# Designing a minibinder for ubiquinol-cytochrome C chaperone

The target is the ubiquinol-cytochrome C chaperone from Alphaproteobacteria.

Target sequence: MFSRLFRKDRRKQIARRLYDSLVRAARSPEFYGPKAVEDSVDGRFDMIVLHAVLLMRRLREGEEAGRDLAQLVFDVMFDDMDAALREMATGDLSVGKKIKIMGEAFYGRAKAYETPLSEGDRSALAQAIERNLFEESPLSAEVCDRLAAYALDSAERLRDQPIESLLAGEAPRYARL

Starting binder: MDFKEAKEVLDDDASSEEVKYIFRAAFRYFLYNAEDNSKESKEELKKILKEEKKEYKKIYLGQ

Co-folded model of the target and the binder:
């Protein structure tokens, strides 16, 4: 009885740890600035989504345990978005409408990045990044190219990271910009 | 993964909790059916999400 409850709580703790690690990576100061990603709510969302897509792709390869953990990380991410939206001064839209918009944006980006990531196609990935930004947070072609290279390097590093490492809650091995 | 089906199932005034519930179900479907973009897979997803919406309302809204 207790070991089963402990394992469920442990997996949720691991998912929280993985999510916190990806957010920390996404908030690295080197991504932001006048000739980089805009340090805004939208720019931070774009970077969190990029990192989440990379991690969830790797976790999905980890059979049932990896897929379960990917689901838990997804759940944590959307609960975090909901909490953040409730703390902000929201405009004319309710939190429900904003979460729907942000969820659509996440799925659109996950779909758009998948083939370029699978094929290792830097140019296609840069174009996918450029096309799938909020209009209020446009990036230059040079920045999108650097992010594409970073994402491909990160995908390789995550592929080389043992799945058991991630299942235990060790930080995802993202590249350095 | 194509999540237009999840957006289409949701009412314009759905709460954030209902939105998360439906998106969570769509993501679970993707985890087991990624790469399947067939018309049949999309129709199956839409059917599943309509059933999840019905269950959500029954459990959480007393309908």
């Amino acid at each position: 009885m207790f070991s089963r409850l402990f394992r469920k709580d442990r997996r949720k703790q691991i998912a929280r740890r993985l999510y916190d690690s990806l957010v920390r990576a996404a908030r690295s100061p080197e991504f932001y600035g006048p000739k980089a990603v805009e340090d805004s709510v939208d720019g931070r969302f774009d970077m969190i989504v990029l990192h989440a897509v990379l991690l969830m792709r790797r976790l999905r390869e980890g059979e049932e345990a990896g897929r379960d953990l990917a689901q838990l990380v997804f759940d944590v991410m959307f609960d975090d978005m909901d909490a953040a939206l409730r703390e902000m001064a929201t405009g004319d839209l309710s939190v429900g409408k904003k979460i729907k918009i942000m969820g659509e944006a996440f799925y659109g980006r996950a779909k758009a990045y998948e083939t370029p990531l699978s094929e290792g196609d830097r140019s296609a990935l840069a174009q996918a990044i450029e096309r799938n930004l909020f209009e209020e947070s446009p990036l230059s072609a040079e920045v999108c190219d650097r992010l594409a290279a970073y994402a491909l390097d990160s995908a390789e590093r995550l592929r080389d990271q043992p799945i058991e490492s991630l299942l235990a809650g060790e930080a995802p091995r993202y590249a350095r910009l | 993964m194509d999540f237009k089906e999840a957006k289409e199932v949701l009412d314009d005034d759905a709460s954030s909790e209902e939105v998360k519930y439906i998106f969570r179900a769509a993501f679970r479907y993707f985890l087991y059916n990624a790469e399947d973009n067939s018309k049949e897979s999309k129709e199956e997803l839409k059917k599943i999400l309509k059933e999840e919406k019905k269950e959500y309302k029954k459990i959480y809204l007393g309908q």

All structures and effects on binding described here are computational predictions, not measurements.

## Helix 2 and neighboring loops

In round 1, the binder substitution F27D is predicted to be unfavorable for binding. F27, on helix 2, rests against target M56, A70, Q71 and F74, whereas the variant cannot be placed reliably. This largely nonpolar patch probably accommodates a charge poorly.

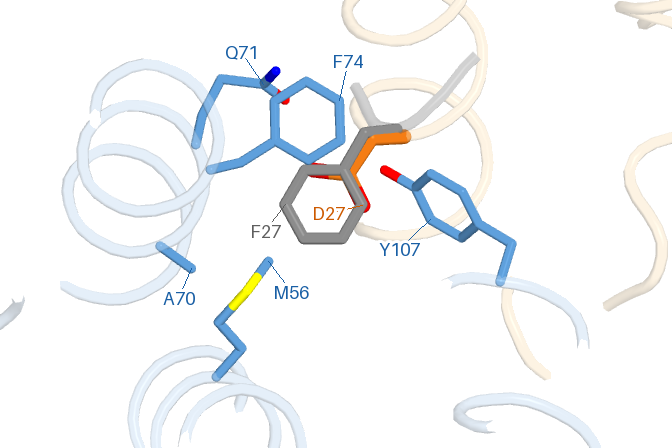
F27D near target M56, A70, Q71 and F74, with the old side chain gray, the new one orange and target residues blue. Each close-up shows one of several predicted models, with close polar atoms joined by dashes; the text goes by what most predictions agree on, which may be fewer bonds.

Following R24M, the target is expected to be bound far worse than by the starting design, still the best design so far. Binder R24 makes a salt bridge with target D75 and a backbone hydrogen bond with Q71. No dependable complex emerges with methionine, which is long but lacks the charge to pair with aspartate.

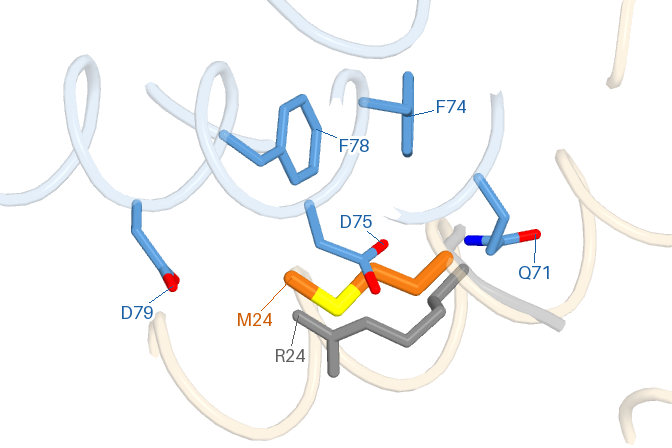
R24M beside target Q71, F74, D75 and D79.

With R24E, predicted binding deteriorates sharply, and the binder's placement is again uncertain. Glutamate would face target D75 with a like charge. Since neutralizing and reversing the charge are both costly, the positive charge itself appears to matter.

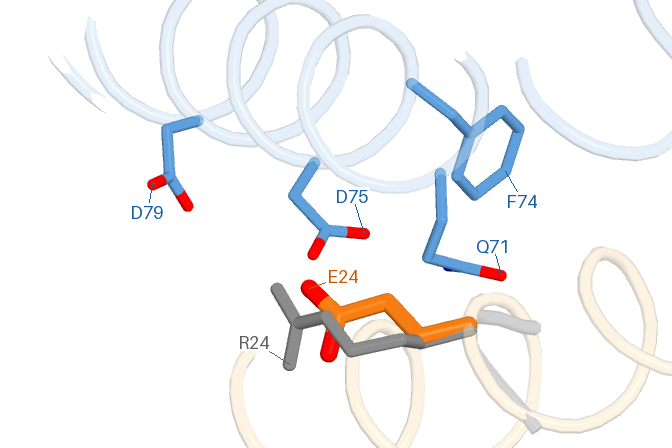
R24E beside target Q71, F74, D75 and D79.

Variant L31E is modelled as a compromised binder. L31, further along helix 2, lies against target R60, R67 and Q71; the variant yields no trustworthy contacts. Nearby arginines might seem to invite an acid, but their aliphatic stems may be what leucine uses.

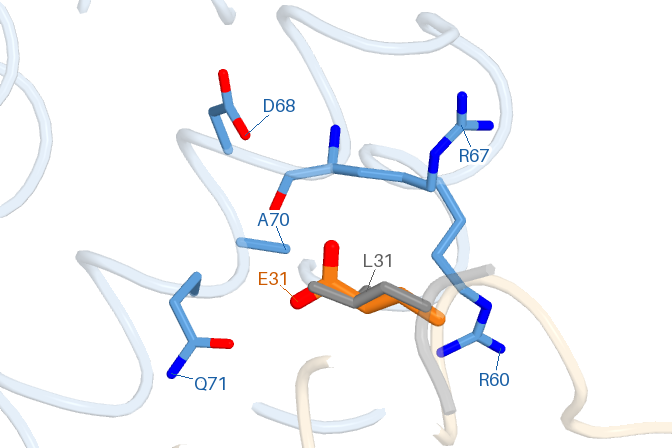
L31E among target R60, R67, D68 and Q71.

K20D is predicted to be highly unfavorable for binding. On helix 2, K20 contacts target F78 and forms salt bridges with D79 and D82. The variant has no reliable binding arrangement, plausibly because aspartate turns that attraction into repulsion.

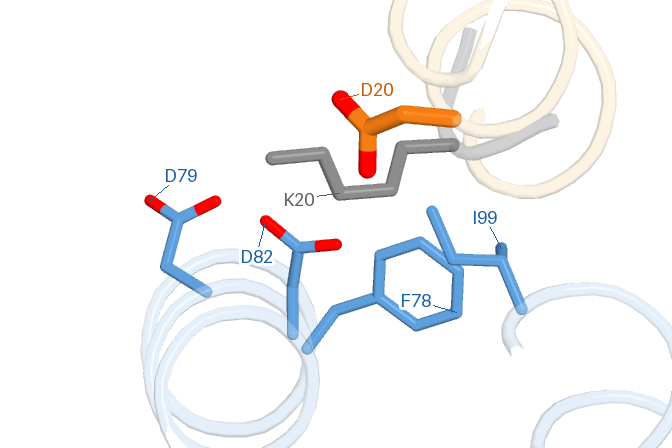
K20D with target F78, D79 and D82.

Following F27L+A34R, the target is expected to be bound worse than by the best design so far. Binder L27 keeps target Q71 and F74 but exchanges M56 and A70 for contact and a backbone hydrogen bond with Y107. Loop position 34 only grazes target R60, before and after. Binder F30 and N33 gain backbone hydrogen bonds with R60, and binder L31 reaches A70, yet these gains do not compensate. Neither substitution can be blamed alone.

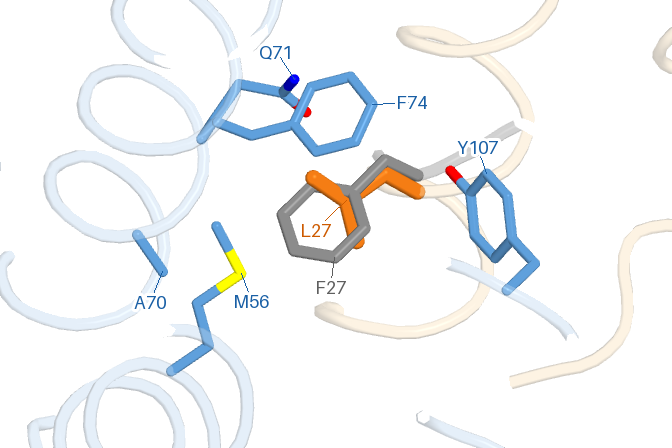
F27L with target M56, A70, F74 and Y107.

With E35L, predicted binding remains about the same. In the loop after helix 2, binder E35 sits near the like-charged target E114. Leucine makes contact with E114, and binder L31 adds target A70. Any repulsion relieved is probably minor, and the substitution is not kept.

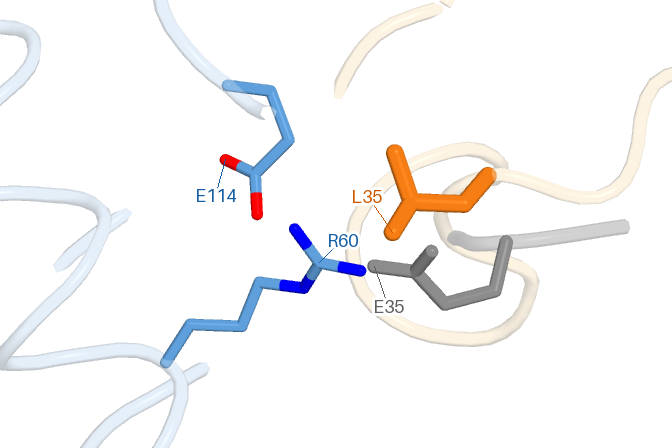
E35L near target R60 and E114.

Variant D11Y+F27Y is modelled as a severely compromised binder. Originally, binder loop residue D11 has a backbone hydrogen bond with target K100, and F27 occupies the patch around target M56 and F74. The variant cannot be positioned with confidence. Burying a hydroxyl at 27 may be costly, although the new ring at 11 could also be responsible.

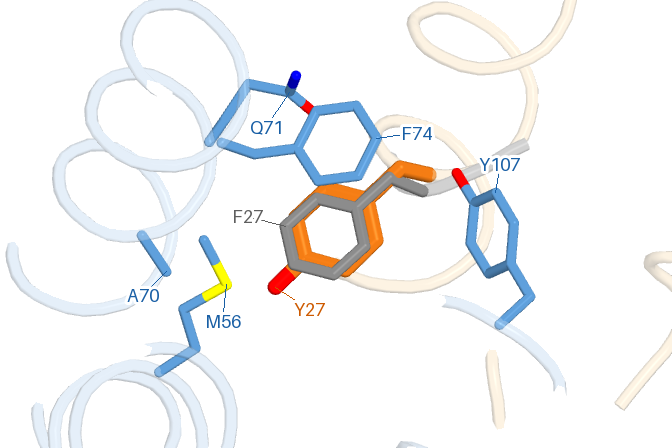
F27Y with target M56, A70, Q71 and F74.

K20E+A34L is predicted to be strongly unfavorable for binding. Binder K20 pairs with target D79 and D82, while A34 merely brushes target R60; the variant gives no credible complex. The loop substitution may contribute, but the resemblance to K20D suggests that an acid of either length is unsuitable at 20.

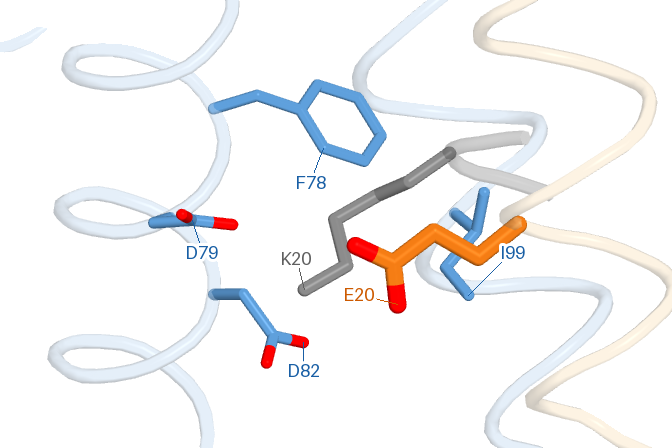
K20E with target F78, D79 and D82.

Following R28M, the target is expected to be bound far worse than by the best design so far. R28, on helix 2, makes a backbone hydrogen bond with target Q71, and the variant's placement is unresolved. That bond does not readily explain so large a loss, though removing a positive charge near an acidic surface may matter.

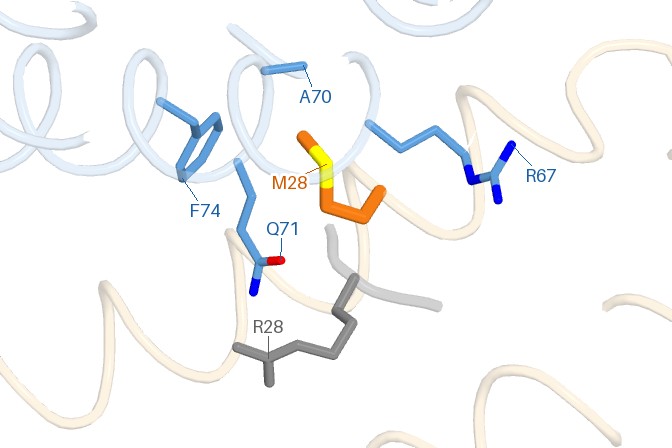
R28M near target R67, A70 and Q71.

With V19I+F23H, predicted binding deteriorates greatly. On helix 2, V19 touches target I99 and K100, while F23 nestles among target F74, F78, K100, G103 and Y107. No dependable contacts are available for the variant. Polar histidine may suit this aromatic surface poorly, but the added bulk at 19 is not tested separately.

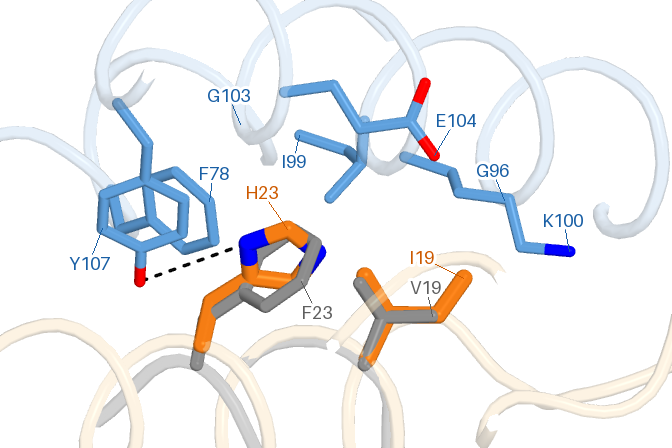
V19I+F23H with target F78, I99, K100 and Y107.

## The N-terminal segment and the aromatic patch

Variant F3Y is modelled as an improved binder. F3, in the N-terminal loop, leans on target Y107, whereas the more polar Y3 has no persistent target contact. Elsewhere, binder R28 gains a salt bridge with target E64. The local contacts do not explain the improvement, which may be indirect. F3Y is carried forward.

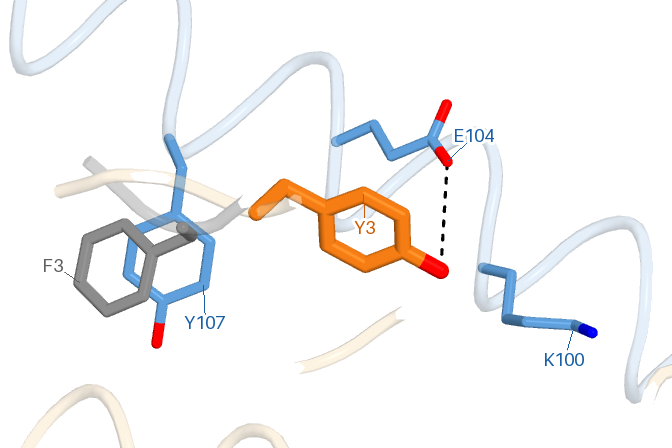
F3Y near target K100, E104 and Y107.

On that background, A6V+F23L is predicted to be highly favorable for binding. Position 6, on helix 1, makes no lasting target contact with either residue. Binder L23 retains target F74, F78, G103 and Y107 but loses K100. Meanwhile, binder Y3 gains a hydrogen bond to the backbone of K100 and contact with G103. A smaller hydrophobe at 23 may let the binder seat better, but valine could also contribute. Both substitutions are kept.

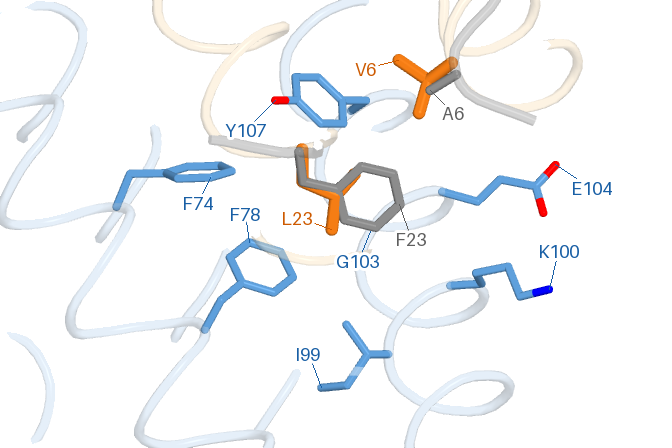
A6V+F23L with target F74, F78, K100, G103 and Y107.

Following F27I, the target is expected to be bound better than by the best design so far. In this background, binder F27 touches target M56, A70, Q71, F74, F106 and Y107; isoleucine retains only F74 and F106. Binder V6 now meets target Y107, and binder K7 and L10 meet E104, while binder M1 leaves Y107 and Y3 loses its newly gained contacts. A compact, branched side chain may permit a better overall fit. The earlier leucine at 27 came with A34R in a different background, so the two are not directly comparable. F27I is carried forward.

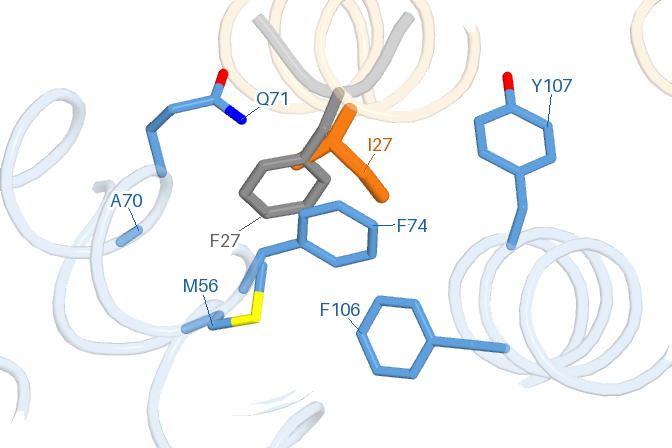
F27I with target M56, F74, F106 and Y107.

With L23W, predicted binding deteriorates steeply. Tryptophan keeps leucine's contacts with target F74, F78 and G103 and adds E104 and Y107. Binder S16, V19 and K20 gain contacts, but V6, L10 and V19 lose target Y107, E104 and F78, respectively. The large ring probably displaces its neighbors, so touching more of the target need not help. Leucine stays.

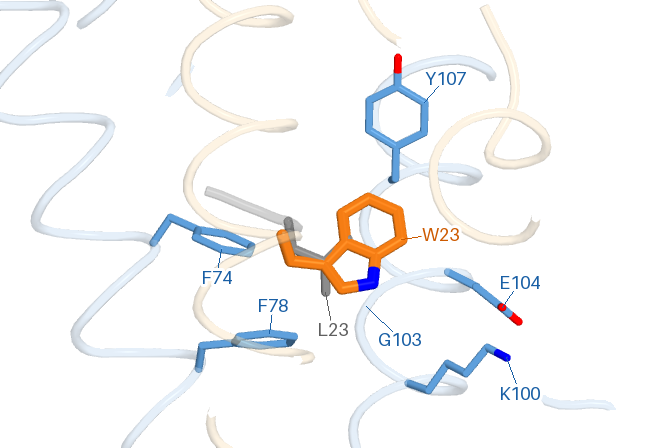
L23W among target F74, F78, G103, E104 and Y107.

## Helix 3 and the loop after helix 1

Variant D11H+L45V is modelled as a much weaker binder than the best design so far. Loop position 11 only skims target K100 with either residue. On helix 3, L45 rests on target Y107, which the shorter valine scarcely reaches. Binder Y3 also loses Y107, and binder D36 loses a backbone hydrogen bond with target K111, although F30 gains target E114. Poorer coverage of Y107 is a plausible cause, but the lost charge at 11 cannot be excluded. Neither substitution is kept.

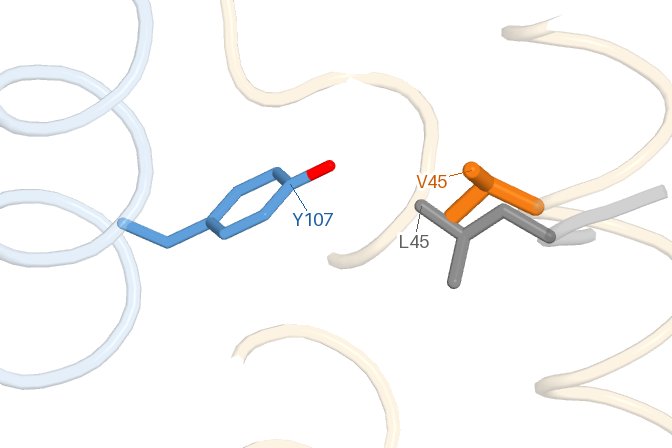
L45V beside target Y107.

## The whole interface

The best design overall carries F3Y+A6V+F23L+F27I. It has a confidently modelled interface and is predicted to bind far better than the starting design.

Final binder: MDYKEVKEVLDDDASSEEVKYILRAAIRYFLYNAEDNSKESKEELKKILKEEKKEYKKIYLGQ

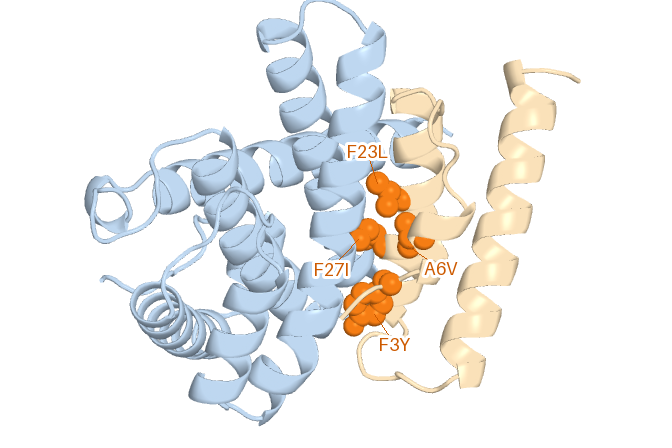
The final complex, with the target pale blue, the binder pale orange and the side chains changed by F3Y+A6V+F23L+F27I as orange spheres.

The predictions favor a binder whose helix 2 combines positive charges with moderately sized hydrophobes. Binder K20, R24 and R28 pair with target D79, D75 and D68, respectively. Binder L23 and I27 cover the aromatic patch of target F74, F78 and F106, while binder L31 lies against target R60 and R67. Around this core, binder Y3, V6 and L45 offer nonpolar surface to target Y107, although the individual contributions of V6 and L45 are not isolated.

The predictions disfavor removing or reversing the positive charges at binder positions 20, 24 and 28, placing acids at 27 or 31, and enlarging 23 to tryptophan. Polar rings at 23 or 27 and a shorter side chain at 45 also warrant caution, though that evidence comes only from paired substitutions.